The starting design was a 71-residue minibinder against 5-hydroxyisourate hydrolase, with two helices laid across the target's strands and neighbouring loops.

Target: MSRPVLSTHVLDTSTGTPAVGLFVDLYKKRDESWTLWHSTTTSGDGRVQFPFSQDSMAAGTYKLKFNVEDYFKKNDKATLYPFVEIVFKVSEGAHYHIPLLLSPYGYTTYRGS

Starting design: SDEEDKQMEIALVKGAIVMKKLELPYYKIKLGQAIRNGDSKKRIEKLKYEVKMTPKYIVGIYKFLKDVENS

A model of the two together, with the target as the first chain:
Amino acid sequence: MSRPVLSTHVLDTSTGTPAVGLFVDLYKKRDESWTLWHSTTTSGDGRVQFPFSQDSMAAGTYKLKFNVEDYFKKNDKATLYPFVEIVFKVSEGAHYHIPLLLSPYGYTTYRGS
Amino acid sequence: SDEEDKQMEIALVKGAIVMKKLELPYYKIKLGQAIRNGDSKKRIEKLKYEVKMTPKYIVGIYKFLKDVENS
């Protein structure tokens, strides 16, 4: 398989460790609604590499949903966030790595141009 | 490119280190205030825990940074 079109990497900044076992859902926007395309969890290093090639991931609007409340609950922590969503555009032929720095009361994401 | 993504992730994690380093003096100040004000034992113990653990959390973020740099 060629380089993954989409990946994410999650750091739990409250503990300084990868966020392990965090549920991540990927949706594609279709008209006025979201269609679930993939559900997974972060690995032992906090990563997800989604199993899409350039041929299988059409241009459009997508959203990653990080199910952070369940994650923090398992770690005996309250959080402001029931979940975190990052909505982004995909162009054909591009690759997207979307990191998430996550704490119970704040988060940061970033991508280069 | 993979290299651009990597460099941006490195920058982001370095920013997290800076922010966490700022939390330590905040917790130290709050702990001192809580002690002077006679706040509950539970609150004082929570603040003591945060002061103790924040340096360890900073070390963890540096370890995460090294993993990103080496990936």

On binder helix 1, D2 and D5 formed salt bridges with target R3, E9 hydrogen-bonded to target H9 and H97, M8 and L12 met the surface around target Y110, and K20 reached the backbone of target T13. On helix 2, Y57 lay against target S14 and T15, F64 covered a patch around target L11, and D67 paired with target R47.

All structures here were predicted, and all outcomes came from scoring their interfaces, with nothing measured. Each mutant was made from the current lead, initially the starting design.

## L12Q+K20T

In helix 1, L12 rested on target P99, L101, T108 and Y110, while K20 hydrogen-bonded to the target's T13 backbone. Replacing both gave a mutant far inferior by the score, with no reliable placement on the target. Glutamine may have been too polar for that largely hydrophobic patch and threonine too short to reach the loop, but the effects were not separated.

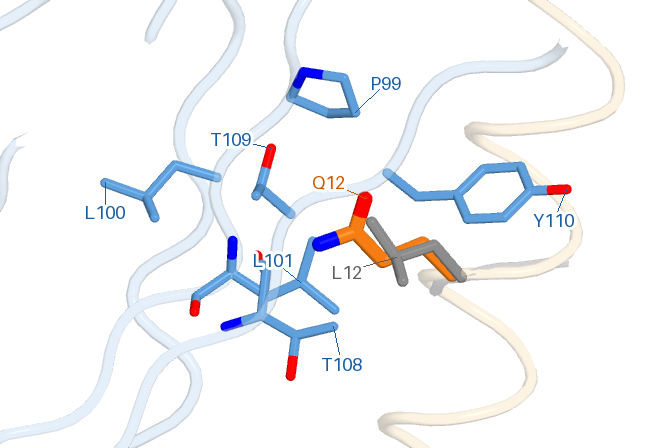
L12Q overlaid on the earlier pose, with the old side chain gray, the new one orange, and target residues including P99, L101 and Y110 blue. Throughout, dashed lines are the polar contacts of just the one model drawn; the text counts only contacts that most of the models share.

## V13W

V13, on helix 1, only grazed target L11 and L101. By the score, tryptophan here was far inferior. The prediction settled on no clear arrangement, suggesting that the gap beside valine could not take a bulky ring system.

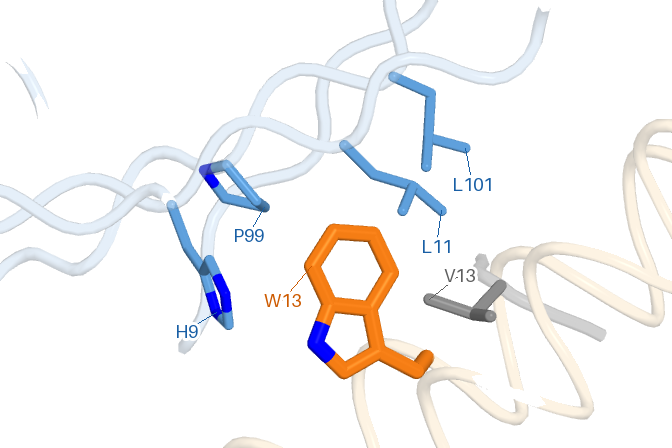
V13W beside target H9, L11, P99 and L101.

## K20T+F64T

Threonine replaced both K20, the link to target T13, and F64, which sat against target H9, V10, L11 and P18. The pair proved far inferior by the score and could not be placed with confidence. A small polar residue probably covered little of the ring's patch, though the lost lysine could also have been responsible.

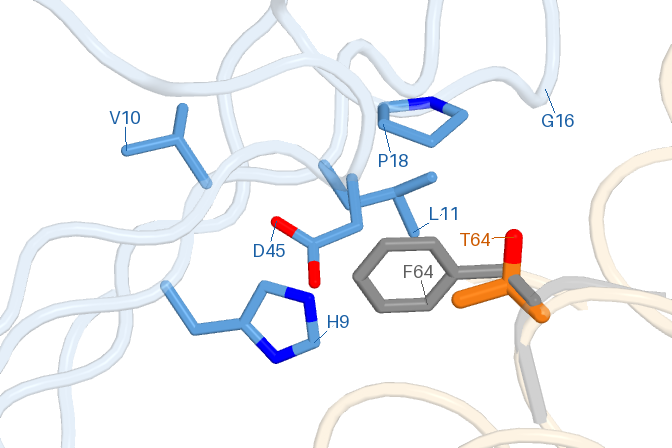
F64T overlaid on the earlier pose, near target H9, V10, L11 and P18.

## M8S+V13L

Both replacements fell in helix 1, where M8 leaned on target Y110 and V13 lightly touched target L11 and L101. This mutant was far inferior by the score, and its position was uncertain. Taken with V13W, it hinted that position 13 had little spare room, although serine, a poor helix former, may have contributed.

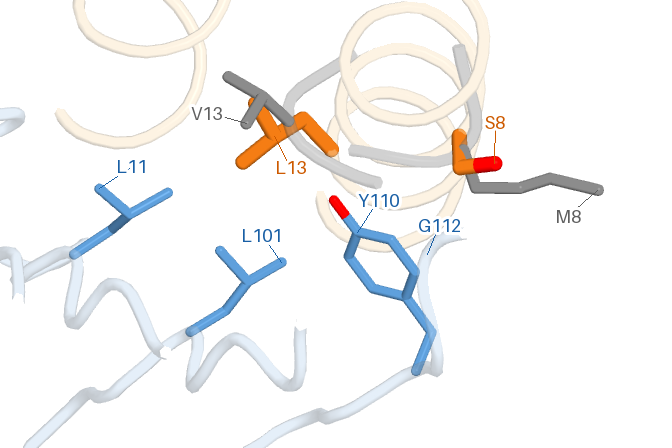
M8S+V13L with target L11, L101 and Y110.

## Y57R+F64W

Two rings on helix 2 were exchanged: Y57, against target S14 and T15, and F64, on the patch around target L11. The score rated the mutant inferior to the current lead. No dependable contacts emerged. Tryptophan may have been too large for the patch, but its effect could not be told from arginine's.

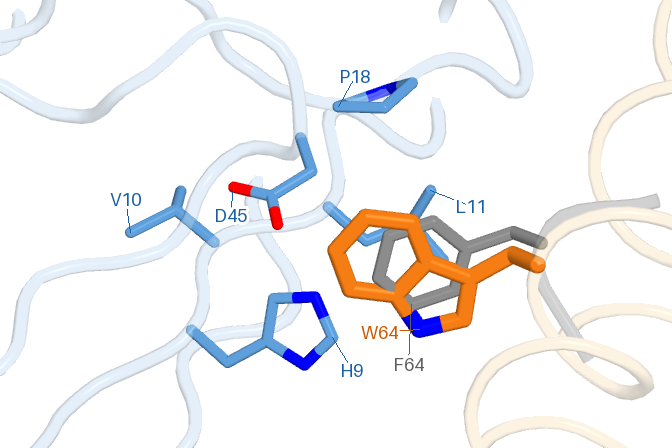
F64W among target H9, V10, L11 and P18.

## E9D+L12P

Binder E9 hydrogen-bonded to target H9 and H97, and L12 lay one turn along, on the patch around target L101. Their replacement left the design far inferior by the score, without a convincing fit. Aspartate has less reach than glutamate and proline disrupts helices, so either could have undone this stretch.

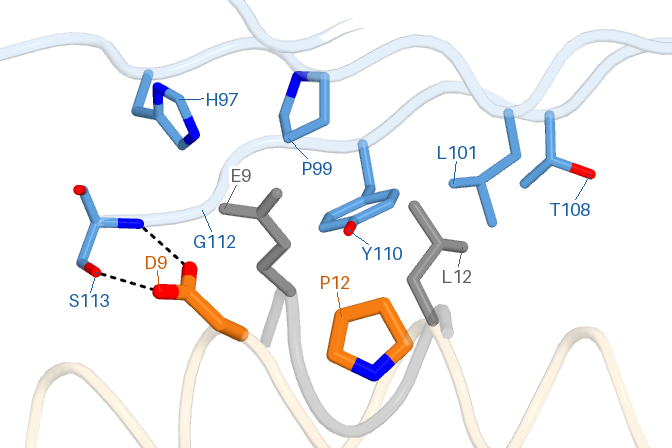
E9D+L12P with target H97, P99, L101, T108 and Y110.

## F64Y

This replacement added one hydroxyl to the binder ring that contacted target H9, V10, L11 and P18. The result was far inferior by the score. No trustworthy complex was predicted, perhaps because the site had neither room nor a hydrogen-bond partner for the hydroxyl.

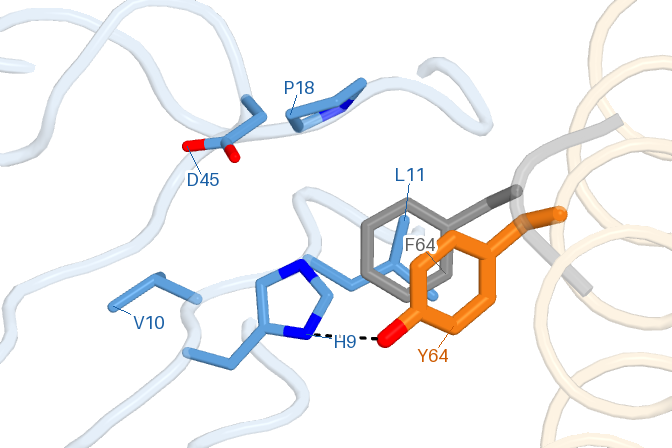
F64Y near target H9, V10, L11, P18 and D45.

## D2E+I61Y

Binder D2 formed a salt bridge with target R3, and I61, on helix 2, brushed target L11 and G16. The mutant came out inferior by the score, its placement unresolved. Since glutamate preserved the charge, crowding by tyrosine seemed the likelier cause.

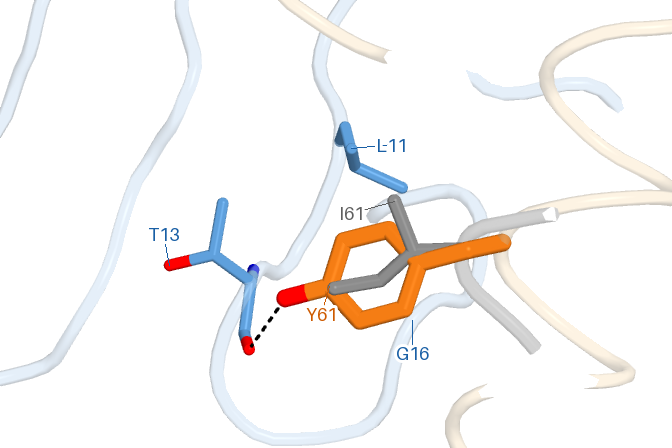
I61Y beside target L11, T13 and G16.

## K20L

Here binder K20, hydrogen-bonded to the backbone of target T13, was replaced alone. Leucine was far inferior by the score and left no reliable model of the complex. The loop probably needed lysine's long reach and terminal amine, both of which leucine and threonine lack.

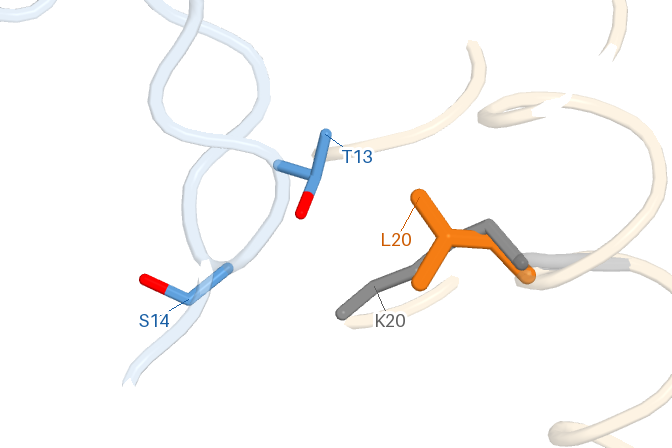
K20L overlaid on the earlier pose, beside target T13 and S14.

## D2E+K56D

Binder D2 was paired with target R3, whereas K56, on helix 2, had no lasting target contact. Superior by the score, this mutant became the current lead. E2 still lay against target R3 but without the salt bridge, and D56 made no steady contact either. The contacts did not explain the gain, and neither replacement could be credited alone.

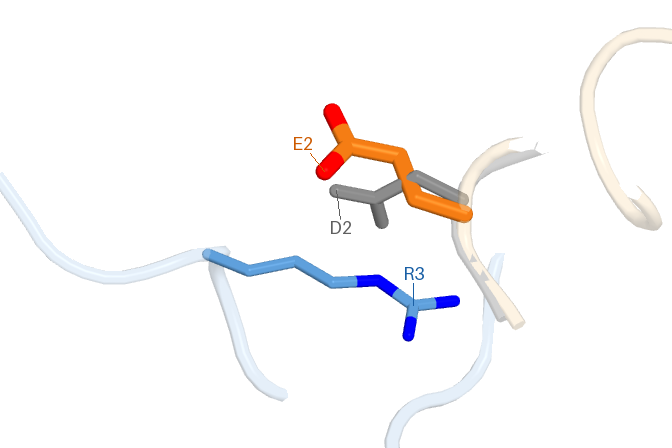
D2E next to target R3.

## I61T+F64L

In the current lead, I61 rested on target G16, and F64 on target H9, V10, L11 and P18. Making both smaller was inferior by the score. The binder shifted: T61 skimmed target T13, and L64 met target L11, T13, G16 and T17. Binder V13 settled on target L101 and Y57 traded target T15 for P104, while E2 left target R3 and K20 lost its bond to target T13. The smaller pair apparently could not hold helix 2 in its former place.

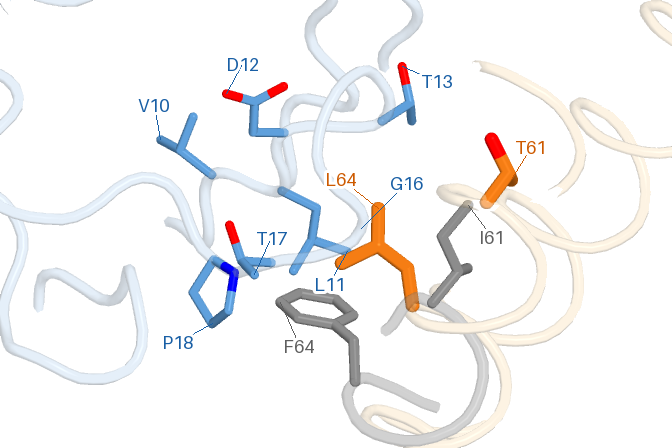
I61T+F64L with target L11, T13, G16, T17 and P18.

## I61N

Asparagine took the place of binder I61, which contacted target G16. By the score it was far inferior, and the binder found no definite position. Together with the tyrosine and threonine mutants, this suggested a need for a medium-sized nonpolar side chain.

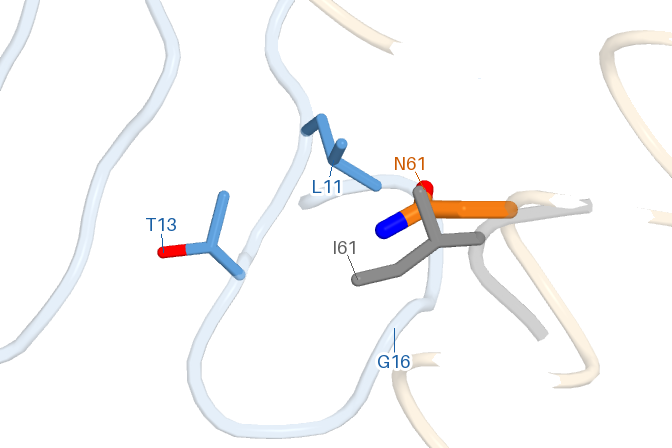
I61N overlaid on the earlier pose, near target L11, T13 and G16.

## S1Y+K20Q

S1, at the binder's tip, scarcely reached target R3, and K20 in the current lead hydrogen-bonded to the backbones of target T13 and S14. The double replacement was far inferior by the score and yielded no credible interface. Glutamine can donate hydrogen bonds but is shorter than lysine and uncharged, which may have mattered, though S1Y could not be excluded.

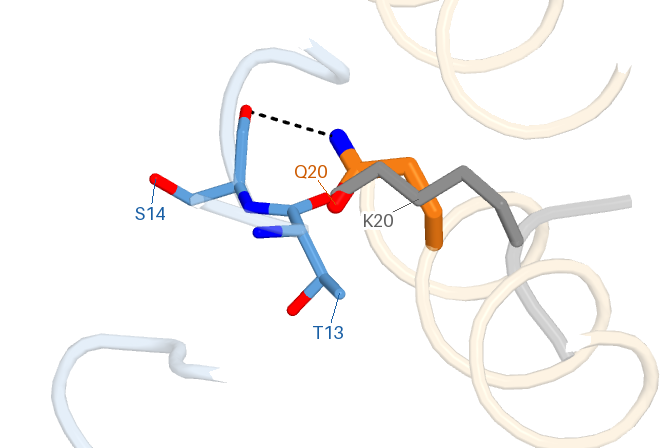
K20Q beside target T13 and S14.

## F64I

Isoleucine replaced the binder ring lying on target H9, V10, L11 and P18. It was inferior to phenylalanine by the score. I64 touched target L11, G16 and T17. Binder S1 gained a backbone hydrogen bond to target R3, but E9 lost contact with target P99, K20 its bond to target T13, and I61 its contact with target G16. Hydrophobicity alone seemed insufficient, and the patch probably favored phenylalanine's particular size and flat shape.

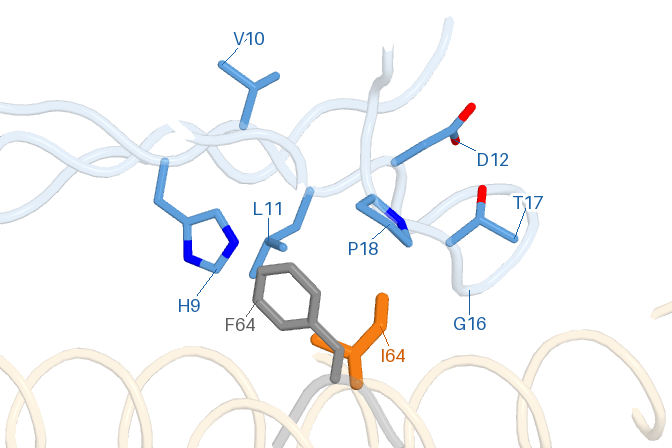
F64I among target H9, V10, L11, G16, T17 and P18.

## A11L+Y57R

Binder A11, on helix 1, had no persistent target contact, while Y57 lay on target S14 and T15. The score rated this mutant superior, and both replacements joined the current lead. R57 hydrogen-bonded to the backbone of target S14 and stayed against T15, and binder I61 gained contact with target L11. The binder's own L11 still had no steady partner. The new hydrogen bond may have helped, though it was not isolated. The result also pointed to tryptophan as the problem in Y57R+F64W.

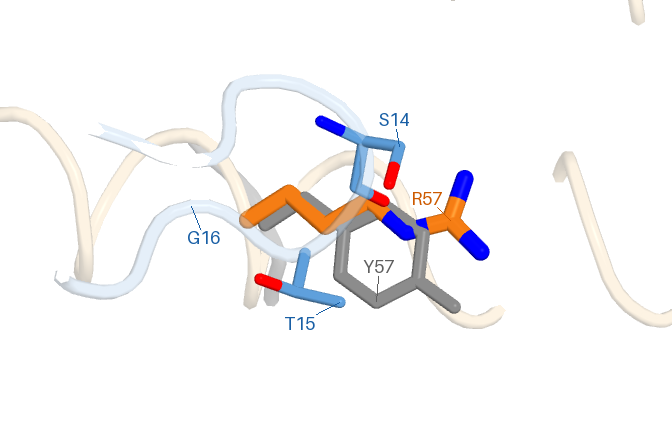
Y57R beside target S14, T15 and G16.

## M8A

Binder M8, which leaned on target Y110, was trimmed to alanine. The mutant was superior by the score and became the current lead. A8 contacted target Y110 and R111, and binder L11 now also reached target Y110. A small side chain may have let helix 1 fit more snugly. Serine is small too, so the M8S+V13L result may have reflected V13L or serine's polarity and weaker helix preference.

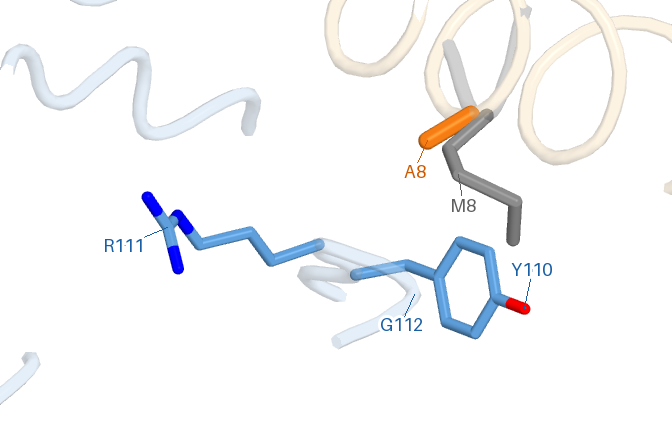
M8A with target Y110, R111 and G112.

## The design and its interface

The best design carried D2E+M8A+A11L+K56D+Y57R. It was far superior to the start by the score, with a confidently predicted interface.

Final design: SEEEDKQAEILLVKGAIVMKKLELPYYKIKLGQAIRNGDSKKRIEKLKYEVKMTPDRIVGIYKFLKDVENS

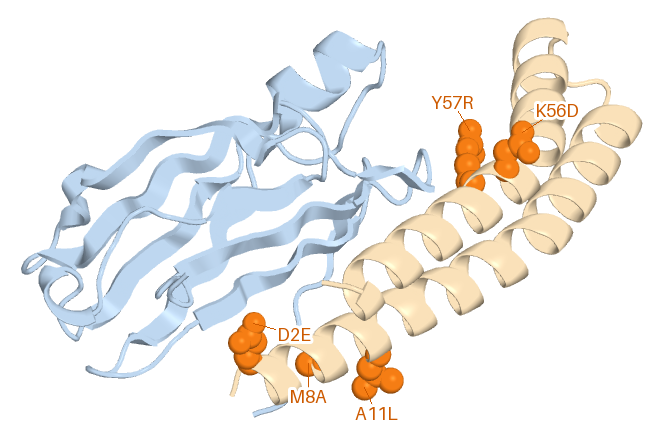
The final complex, with the target pale blue, the binder pale orange and side chains that differ from the start as orange spheres.

The predictions favored a nonpolar centre on the binder: leucine at 12 against target P99, L101, T108 and Y110, isoleucine at 61 against target L11 and G16, and phenylalanine at 64 against target H9, V10, L11 and P18. Beside it, they favored long, positively charged donors, binder K20 and R57, reaching the backbone of target T13 and S14. Binder E9 retained its bonds to target H9 and H97, and D5 and D67, never varied, paired with target R3 and R47. Near target Y110, alanine was preferred at binder position 8, with leucine at 11 alongside. Support for binder E2, E9, L11, L12, D56 and R57 came only from paired replacements.

For predicted binding, the things to avoid were extra bulk at binder position 13, shorter neutral residues at 20, polar or oversized residues at 61, and any of the tested substitutes for F64. Less certainly, the predictions also disfavored glutamine or proline at 12 and a shorter acid at 9.